Substitutions in an antibody Fv modelled against an EthD domain-containing protein

Target, an EthD domain-containing protein from Leotiomycetes (possibly one domain of it): MAPPGLLWVNSKITSPQVSKDSFNKWYNQVHIPDIFASQGIESACRYKSTNPSADHPYLALYHIKDLDFLISAEFQAIPRTSTDYFPGPTHLCFDYAHFTSRIYEHIDTYEPDPVVSAAQRILISLL

Starting Fv, numbered sequentially along each chain (H: heavy, L: light; target residues have no prefix): VH: QVQLVESGGGVVQPGGSLRLSCAASGFTFSYYNMHWVRQVPGKGLEWVAIIFNDEDFKYYADSVQGRFTISRDNSKKTLFLRMNSLRAEDTAVYYCAKFDQRVKALKYWGQGTLVTVSS VL: DIQMTQSPSTLSASVGDRVTITCRASQGVKNILAWYQQKPGKAPKLLIYKASNLASGVPSRFSGSGSGTEFTLTITSLQPEDFATYYCQQSYRPGTFGQGTKVEIK

Predicted complex (target, then binder):
Amino acid sequence: MAPPGLLWVNSKITSPQVSKDSFNKWYNQVHIPDIFASQGIESACRYKSTNPSADHPYLALYHIKDLDFLISAEFQAIPRTSTDYFPGPTHLCFDYAHFTSRIYEHIDTYEPDPVVSAAQRILISLL
Amino acid sequence: QVQLVESGGGVVQPGGSLRLSCAASGFTFSYYNMHWVRQVPGKGLEWVAIIFNDEDFKYYADSVQGRFTISRDNSKKTLFLRMNSLRAEDTAVYYCAKFDQRVKALKYWGQGTLVTVSS
Amino acid sequence: DIQMTQSPSTLSASVGDRVTITCRASQGVKNILAWYQQKPGKAPKLLIYKASNLASGVPSRFSGSGSGTEFTLTITSLQPEDFATYYCQQSYRPGTFGQGTKVEIK
């Protein structure tokens, strides 16, 4: 099993045919669920740059338990089309947005008080 | 119709270098990850490397890590494998291959190009 | 790293025979296993994908079964064009191939 790590994905919209709202709806409601369905992703977070000049203003971070998953058939088979969010004839996200990726191996995790903090998080989630 | 054509194979001395090319047609090359697979005489098939469509993510088999570099030129629809510090065990037919999402396997293969590492 | 072990390495058979080739993975690969046929001087040809699905244009005498760690390719009535080398490949992780099974005429 390869080490855990992070998949870092920037994106930008490259066509006026896809609005910011539509792109983010697709990402949140279709793409992230499709990624989780591949069963190799532990968690995902999405961010938007605060810099108005950012070339790729959208960021997705994926925590991965086994980095070898990124070169698996399951990861490579994640759908890249959506008829609801990307116009024809292809319906491919790549025709309407550009994505760039970086892969990082996990080194360590630092928390201010990991024992108390972990216990507090578990207790809060039960409330 | 997906077509993949390798070139650049030949005979090279140990420690030498060689660059393989794979010309792609029949699909939007820049949208897909690409693979190299080799076949050593007397042995079976061995996966060598993958490059993602964004060109930044590259991953190699342990046997070639640090010696081989996969790259691509999306505008020319061409995949490359630069092989440095070649060894006798790198003698093989080298195939480029494309993953098919529906079947979850390498469905499309080139004809292969032979690399011989020999004194 | 996931190791794929095929058996037998070589198989002698006659036209019309039923032949069975097995492939074992060192750890579970779900059903993400393909079988390829290769003839001399040619690239591998996909026969079976996702362990048991017949690829387009492949005769129905070929079948695949298994999941997890053990997989089988069966040819129910061997034809002259089936004398070739057969490889399994897992793609659950970085793709690894079995060492191959050469099917020869008896």

None of these antibodies was made or assayed, and all structures and outcomes are predictions.

Trial 1. H:S30R with H:Q101A was predicted to improve binding over the starting design. In CDR-H1, arginine formed a salt bridge with D95 where serine had made no lasting contact. In CDR-H3, alanine gave up a hydrogen bond to the Q76 backbone but still rested against A77. The new charge pair plausibly outweighed that loss. This variant became the template, the design on which further substitutions were made.

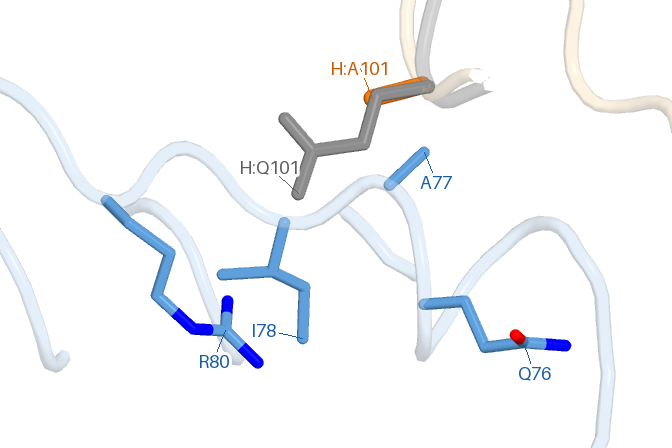
H:Q101A near Q76 and A77, with the old side chain gray, the new one orange and target residues blue. Throughout, dashed lines are the polar contacts of just the one model drawn; the text goes by what most predictions agree on, which may be fewer bonds.

Trial 2. H:N53W, H:F99M, L:I32L and L:S91T together ranked far below the template. The tryptophan reached target F99 as well as F94, and the other three residues kept their partners, including the backbone hydrogen bond between L:91 and A73. Only the contact of L:P94 with D68 disappeared, which hardly explained so large a drop.

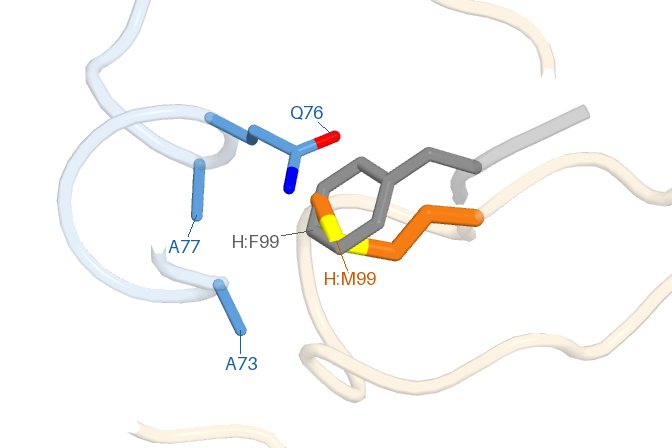
H:F99M beside A73, Q76 and A77.

Trial 3. The combination of H:Y31F, H:I50S, H:D54L and H:F57L was expected to reduce affinity. Removing the H:31 hydroxyl eliminated a hydrogen bond to D95, and leucine at H:54 traded one to S101 for contact with F94 and target F99. The smaller residues at H:50 and H:57 both withdrew from I71. Lost polar bonds and thinner hydrophobic cover may each have contributed.

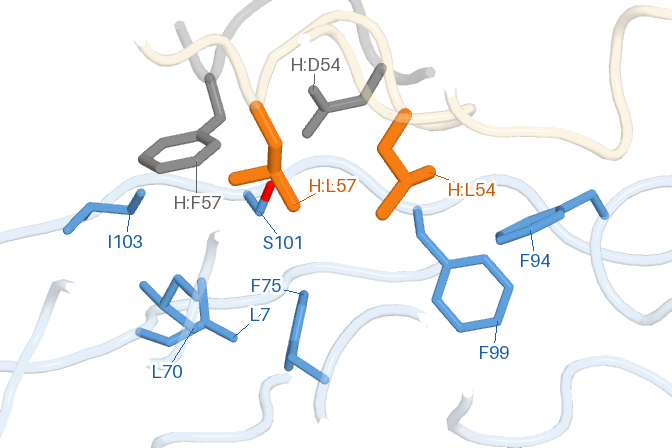
H:F57L and H:D54L among L70, F94, S101 and I103.

Trial 4. H:F99K and L:P94A were predicted to destabilize the complex severely. The variant could not be placed reliably on the target, so its contacts were unknown. In the template, H:F99 lay against helix residues A73, Q76 and A77, and L:P94 against D68 and I71. Burying a lysine charge against that helix could have been costly, although the alanine was not tested separately.

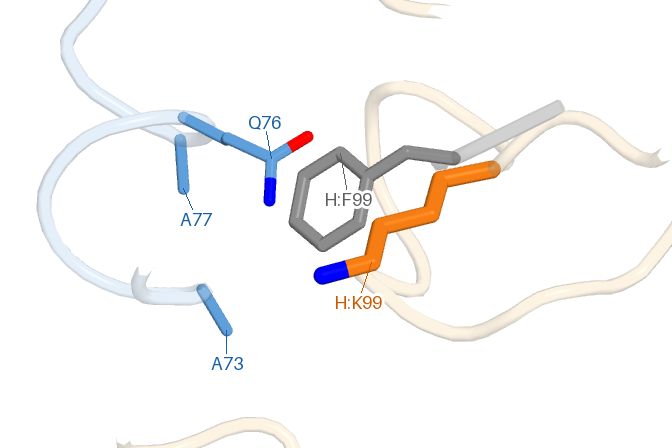
H:F99K near A73, Q76 and A77, with the variant superimposed on the template's pose.

Trial 5. A variant carrying H:F57H and L:S91R ranked lower than the template. The more polar histidine kept I103 and met S101 but left the hydrophobic L70 and I71. Arginine at L:91 preserved the backbone bond to A73 without adding a partner. L:R93 gained a salt bridge to E74, while H:Y59 lost its hydrogen bond to D68.

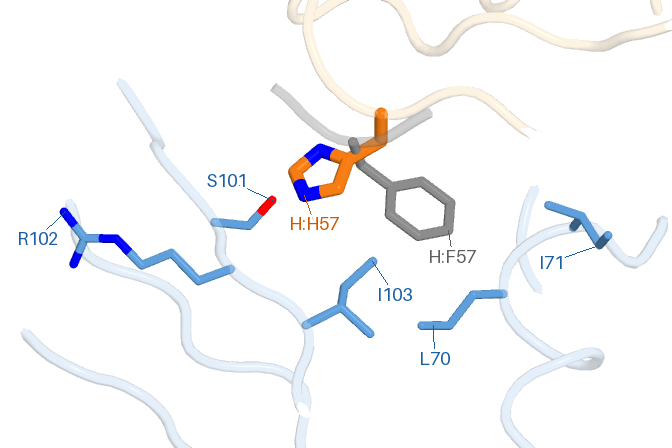
H:F57H with L70, I71, S101 and I103.

Trial 6. H:N33T, H:H35L, H:F52L and H:K104R were predicted to impair binding greatly. Threonine gained a hydrogen bond to Q76, but leucine at H:35 could not replace the one histidine had made to that residue. Leucine at H:52 only grazed F75, against which the phenylalanine had rested. Arginine at H:104 retained A73 and A77. The two leucines seemed the likeliest liabilities.

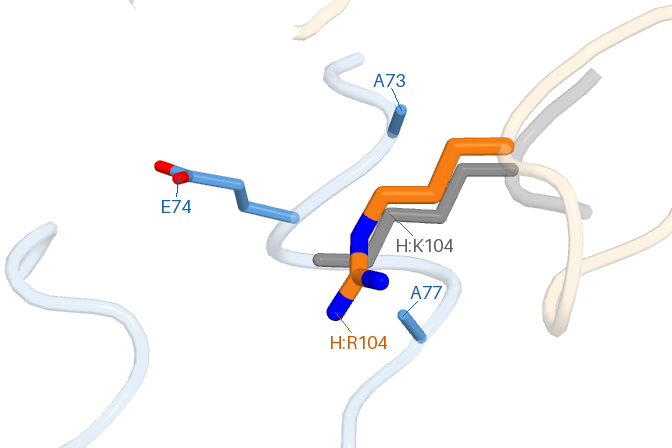
H:K104R next to A73, E74 and A77.

Trial 7. Pairing H:F52L with L:R93L was expected to reduce affinity sharply. H:52 again lost its hold on F75. In CDR-L3, leucine kept only D68, giving up the arginine's salt bridge to D66 and its contact with F69. The bonds from H:R30 to D95 and from H:H35 to Q76 also vanished, suggesting a disturbance across the interface.

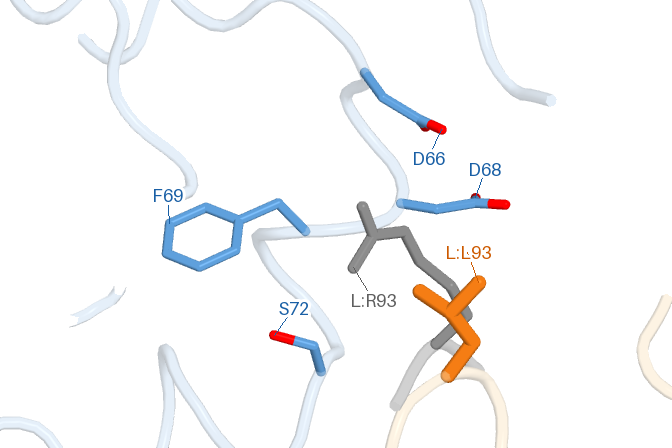
L:R93L facing D66, D68 and F69.

Trial 8. H:K104L together with L:P94R was predicted to stabilize the complex. The arginine kept the proline's contact with I71 and added a salt bridge to D68, placing a second positive charge by the acidic D66 and D68. Leucine at H:104 touched A73 but no longer A77, and its nonpolar side chain may have suited that small methyl group. L:K30 lost a hydrogen bond to Q39. Both substitutions entered the template.

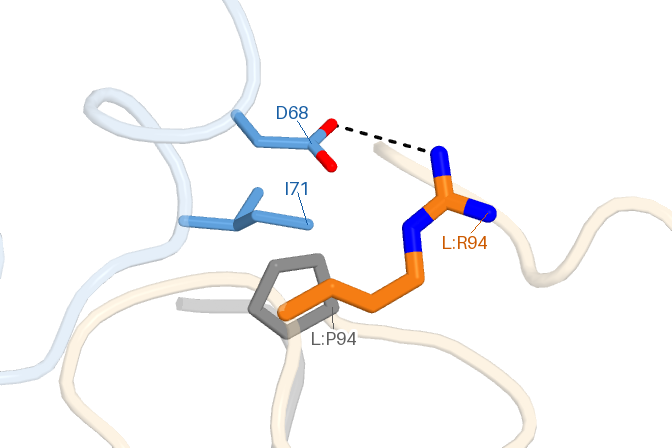
L:P94R alongside D68 and I71.

Trial 9. With H:R30G, H:N33G, H:Y59R and H:F99Y, the design ranked much lower. Glycine at H:30 removed the D95 salt bridge, while H:33 remained marginal to Q76. Arginine at H:59 still lay against I71 but formed no charge pair, and tyrosine at H:99 lost A77. The missing salt bridge was one plausible cause among several.

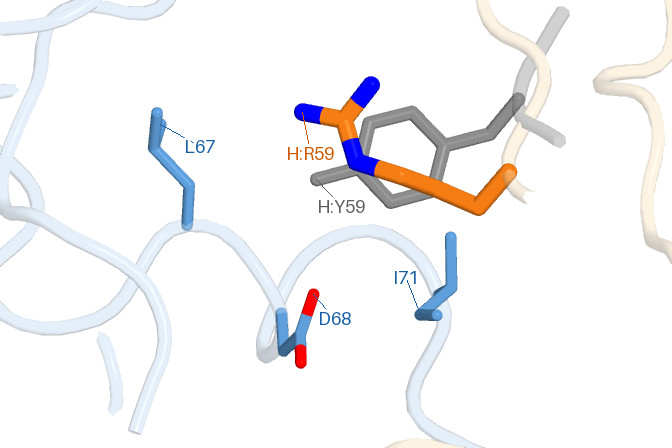
H:Y59R near L67, D68 and I71.

Trial 10. H:D56E and H:F99I left predicted binding essentially unchanged, and the template was retained. Neither acidic residue at H:56 engaged the target consistently. Isoleucine at H:99 kept Q76 while releasing A73 and A77, suggesting that an aromatic ring was not essential there.

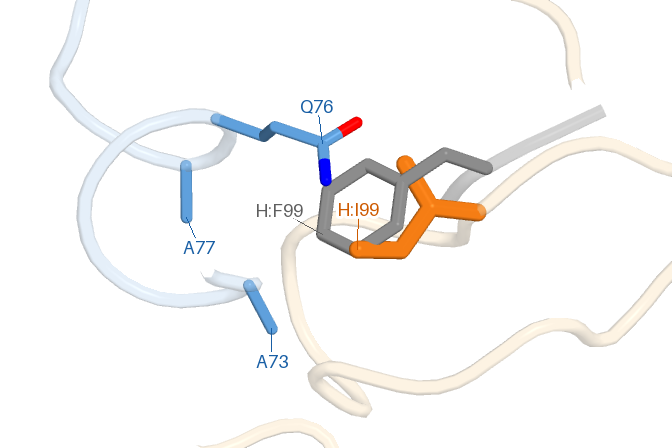
H:F99I opposite A73, Q76 and A77.

Trial 11. H:F52Y, H:N53D, H:F99M and L:K30S were jointly predicted to impair binding. Tyrosine kept F75 and added hydrogen bonds to the backbone of L70 and I71, aspartate paired with R80, and methionine retained the phenylalanine's partners. Serine at L:30, however, abolished the salt bridge to E74. That loss, or the cost of stripping water from the new polar groups, may have outweighed the added bonds.

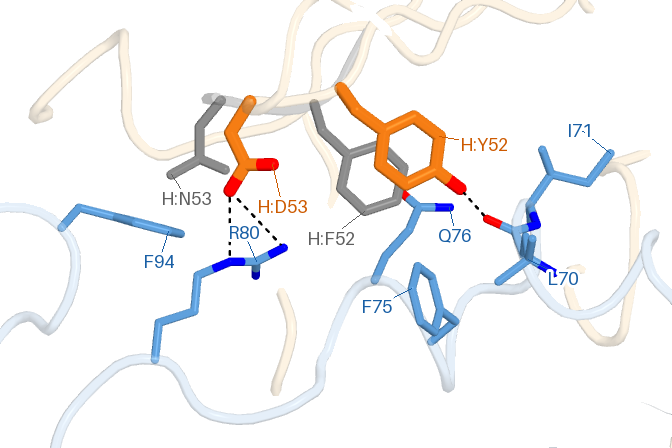
H:F52Y and H:N53D with L70, I71, F75, R80 and F94.

Trial 12. The pair H:D54N and L:S91G ranked about level with the template and was not adopted. H:54 only brushed target F99 and S101 in either form. Glycine preserved the hydrogen bond to A73, which ran between the two backbones and needed no side chain.

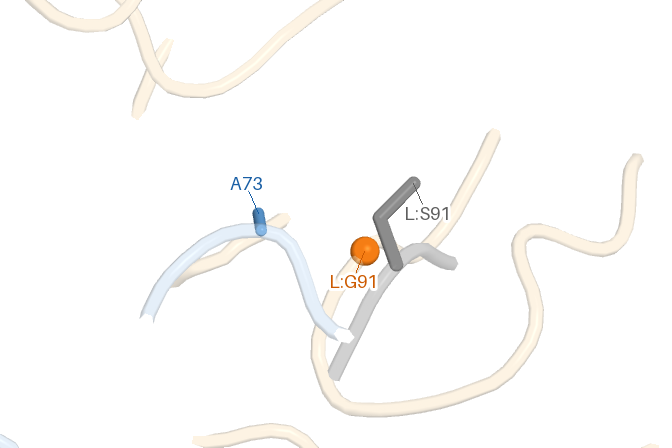
L:S91G beside A73.

Trial 13. Little change in affinity was expected from H:I50M and H:F57I, so the template stood. Methionine kept I71 but lost Q76. Isoleucine at H:57 left L70 and lay along strand residues S101, R102 and I103, while H:F52 picked up L70. Hydrophobic contact appeared to have been redistributed without net gain.

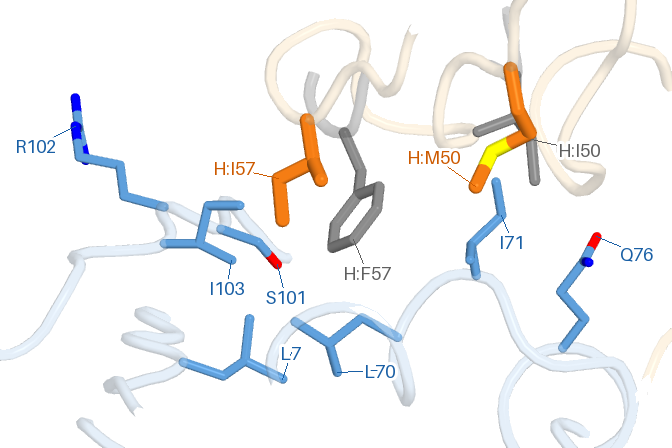
H:F57I and H:I50M near L70, I71, Q76 and S101 to I103.

Trial 14. H:Y59W with L:K30R was predicted neither to stabilize nor to destabilize the complex appreciably, and was not kept. The larger ring extended from I71 to L70 and I103, although framework residue H:W47 lost I71. Arginine maintained the E74 salt bridge, consistent with either basic residue serving at L:30.

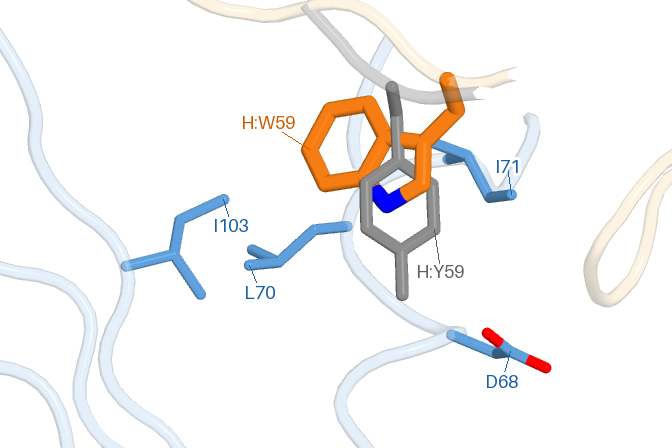
H:Y59W against L70, I71 and I103.

Trial 15. H:Y31W, H:F52V, H:F99H and L:S91T produced a variant that ranked far lower. No dependable binding arrangement emerged. In the template these positions had contacted L92, F75, the helix around Q76 and the A73 backbone, respectively. Valine was probably too short to reach F75, but the individual effects could not be separated.

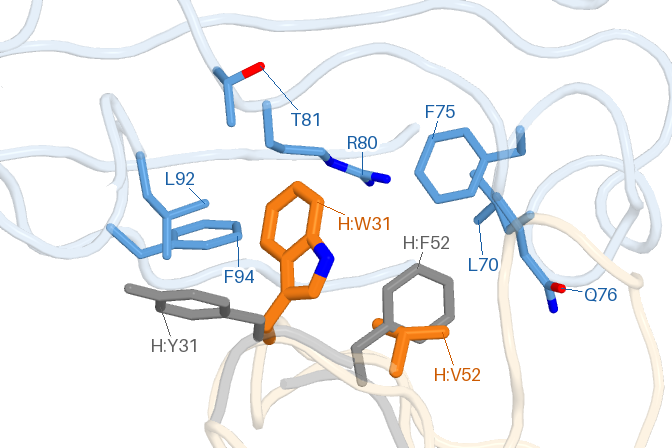
H:Y31W and H:F52V near F75, Q76, L92 and F94.

Trial 16. L:R93G and L:R94Q were predicted to destabilize the complex strongly. The salt bridges to D66 and D68 both disappeared, as did the contact with F69, although glutamine still touched I71. No other contacts changed, which pointed to the value of long, positively charged side chains at this acidic patch. Glycine may also have loosened the loop.

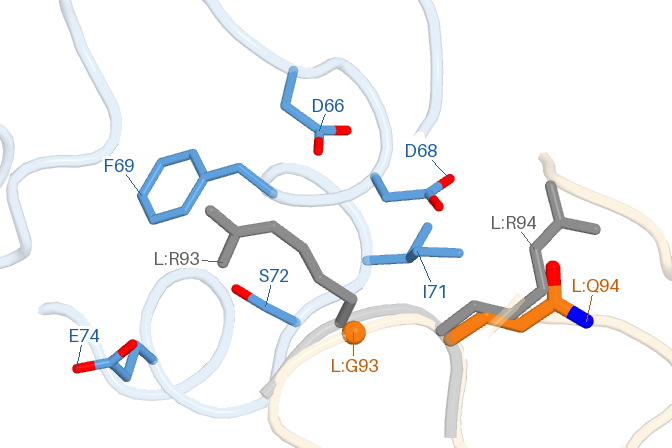
L:R93G and L:R94Q facing D66, D68, F69 and I71.

Trial 17. H:Y31A, H:N53M, H:D54N and L:S91G were together expected to enhance affinity. Alanine retained L92, which H:R30 now also touched. Methionine added R80 to the existing contact with F94, asparagine at H:54 also met F94, and glycine kept the A73 backbone bond. Nearby, H:D56 gained a hydrogen bond to the S101 backbone and H:F57 reached L7. Because H:D54N and L:S91G had been neutral in trial 12, the gain probably involved H:Y31A, H:N53M or both. All four were kept.

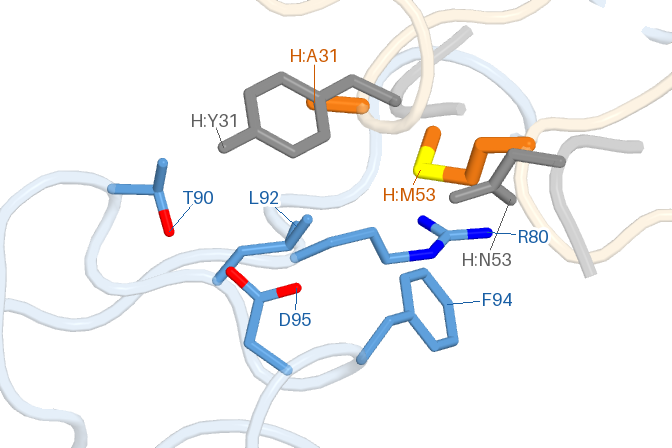
H:Y31A and H:N53M with R80, L92, F94 and D95.

The trial 17 variant was the best design overall and ranked far above the starting Fv, with a confidently predicted interface. It carried H:S30R, H:Y31A, H:N53M, H:D54N, H:Q101A, H:K104L, L:S91G and L:P94R.

Final sequences: VH: QVQLVESGGGVVQPGGSLRLSCAASGFTFRAYNMHWVRQVPGKGLEWVAIIFMNEDFKYYADSVQGRFTISRDNSKKTLFLRMNSLRAEDTAVYYCAKFDARVLALKYWGQGTLVTVSS VL: DIQMTQSPSTLSASVGDRVTITCRASQGVKNILAWYQQKPGKAPKLLIYKASNLASGVPSRFSGSGSGTEFTLTITSLQPEDFATYYCQQGYRRGTFGQGTKVEIK

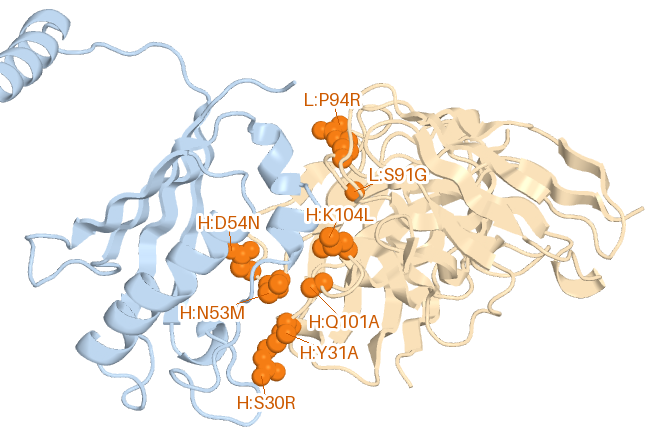
The final complex, with the target pale blue, the binder pale orange and side chains that differ from the start shown as orange spheres.

The predictions favored positive charges facing the target's acidic residues: H:R30 at D95, lysine or arginine at L:30 at E74, and L:R93 at D66. Arginine was also favored at L:94, although in the final model it touched I71 without its earlier D68 salt bridge. Between these charges, the preferred surface was largely hydrophobic. H:F52 lay against F75, H:F57 and H:Y59 covered the patch formed by L7, L70, I71 and I103, and H:F99 and H:L104 met the helix around A73. Isoleucine was tolerated at H:57 and H:99, and tryptophan at H:59. Within this surface, H:N33 and H:H35 supplied hydrogen bonds to Q76. Small residues sufficed at H:31, H:101 and L:91, and methionine at H:53 fitted against R80 and F94.

The changes to avoid, judged from variants that all carried several substitutions, were removing the basic side chains, replacing H:F52 with a smaller aliphatic residue, putting polar or charged groups at H:99, and enlarging L:91. Extra hydrogen bonds or a larger ring did not in themselves guarantee better predicted binding.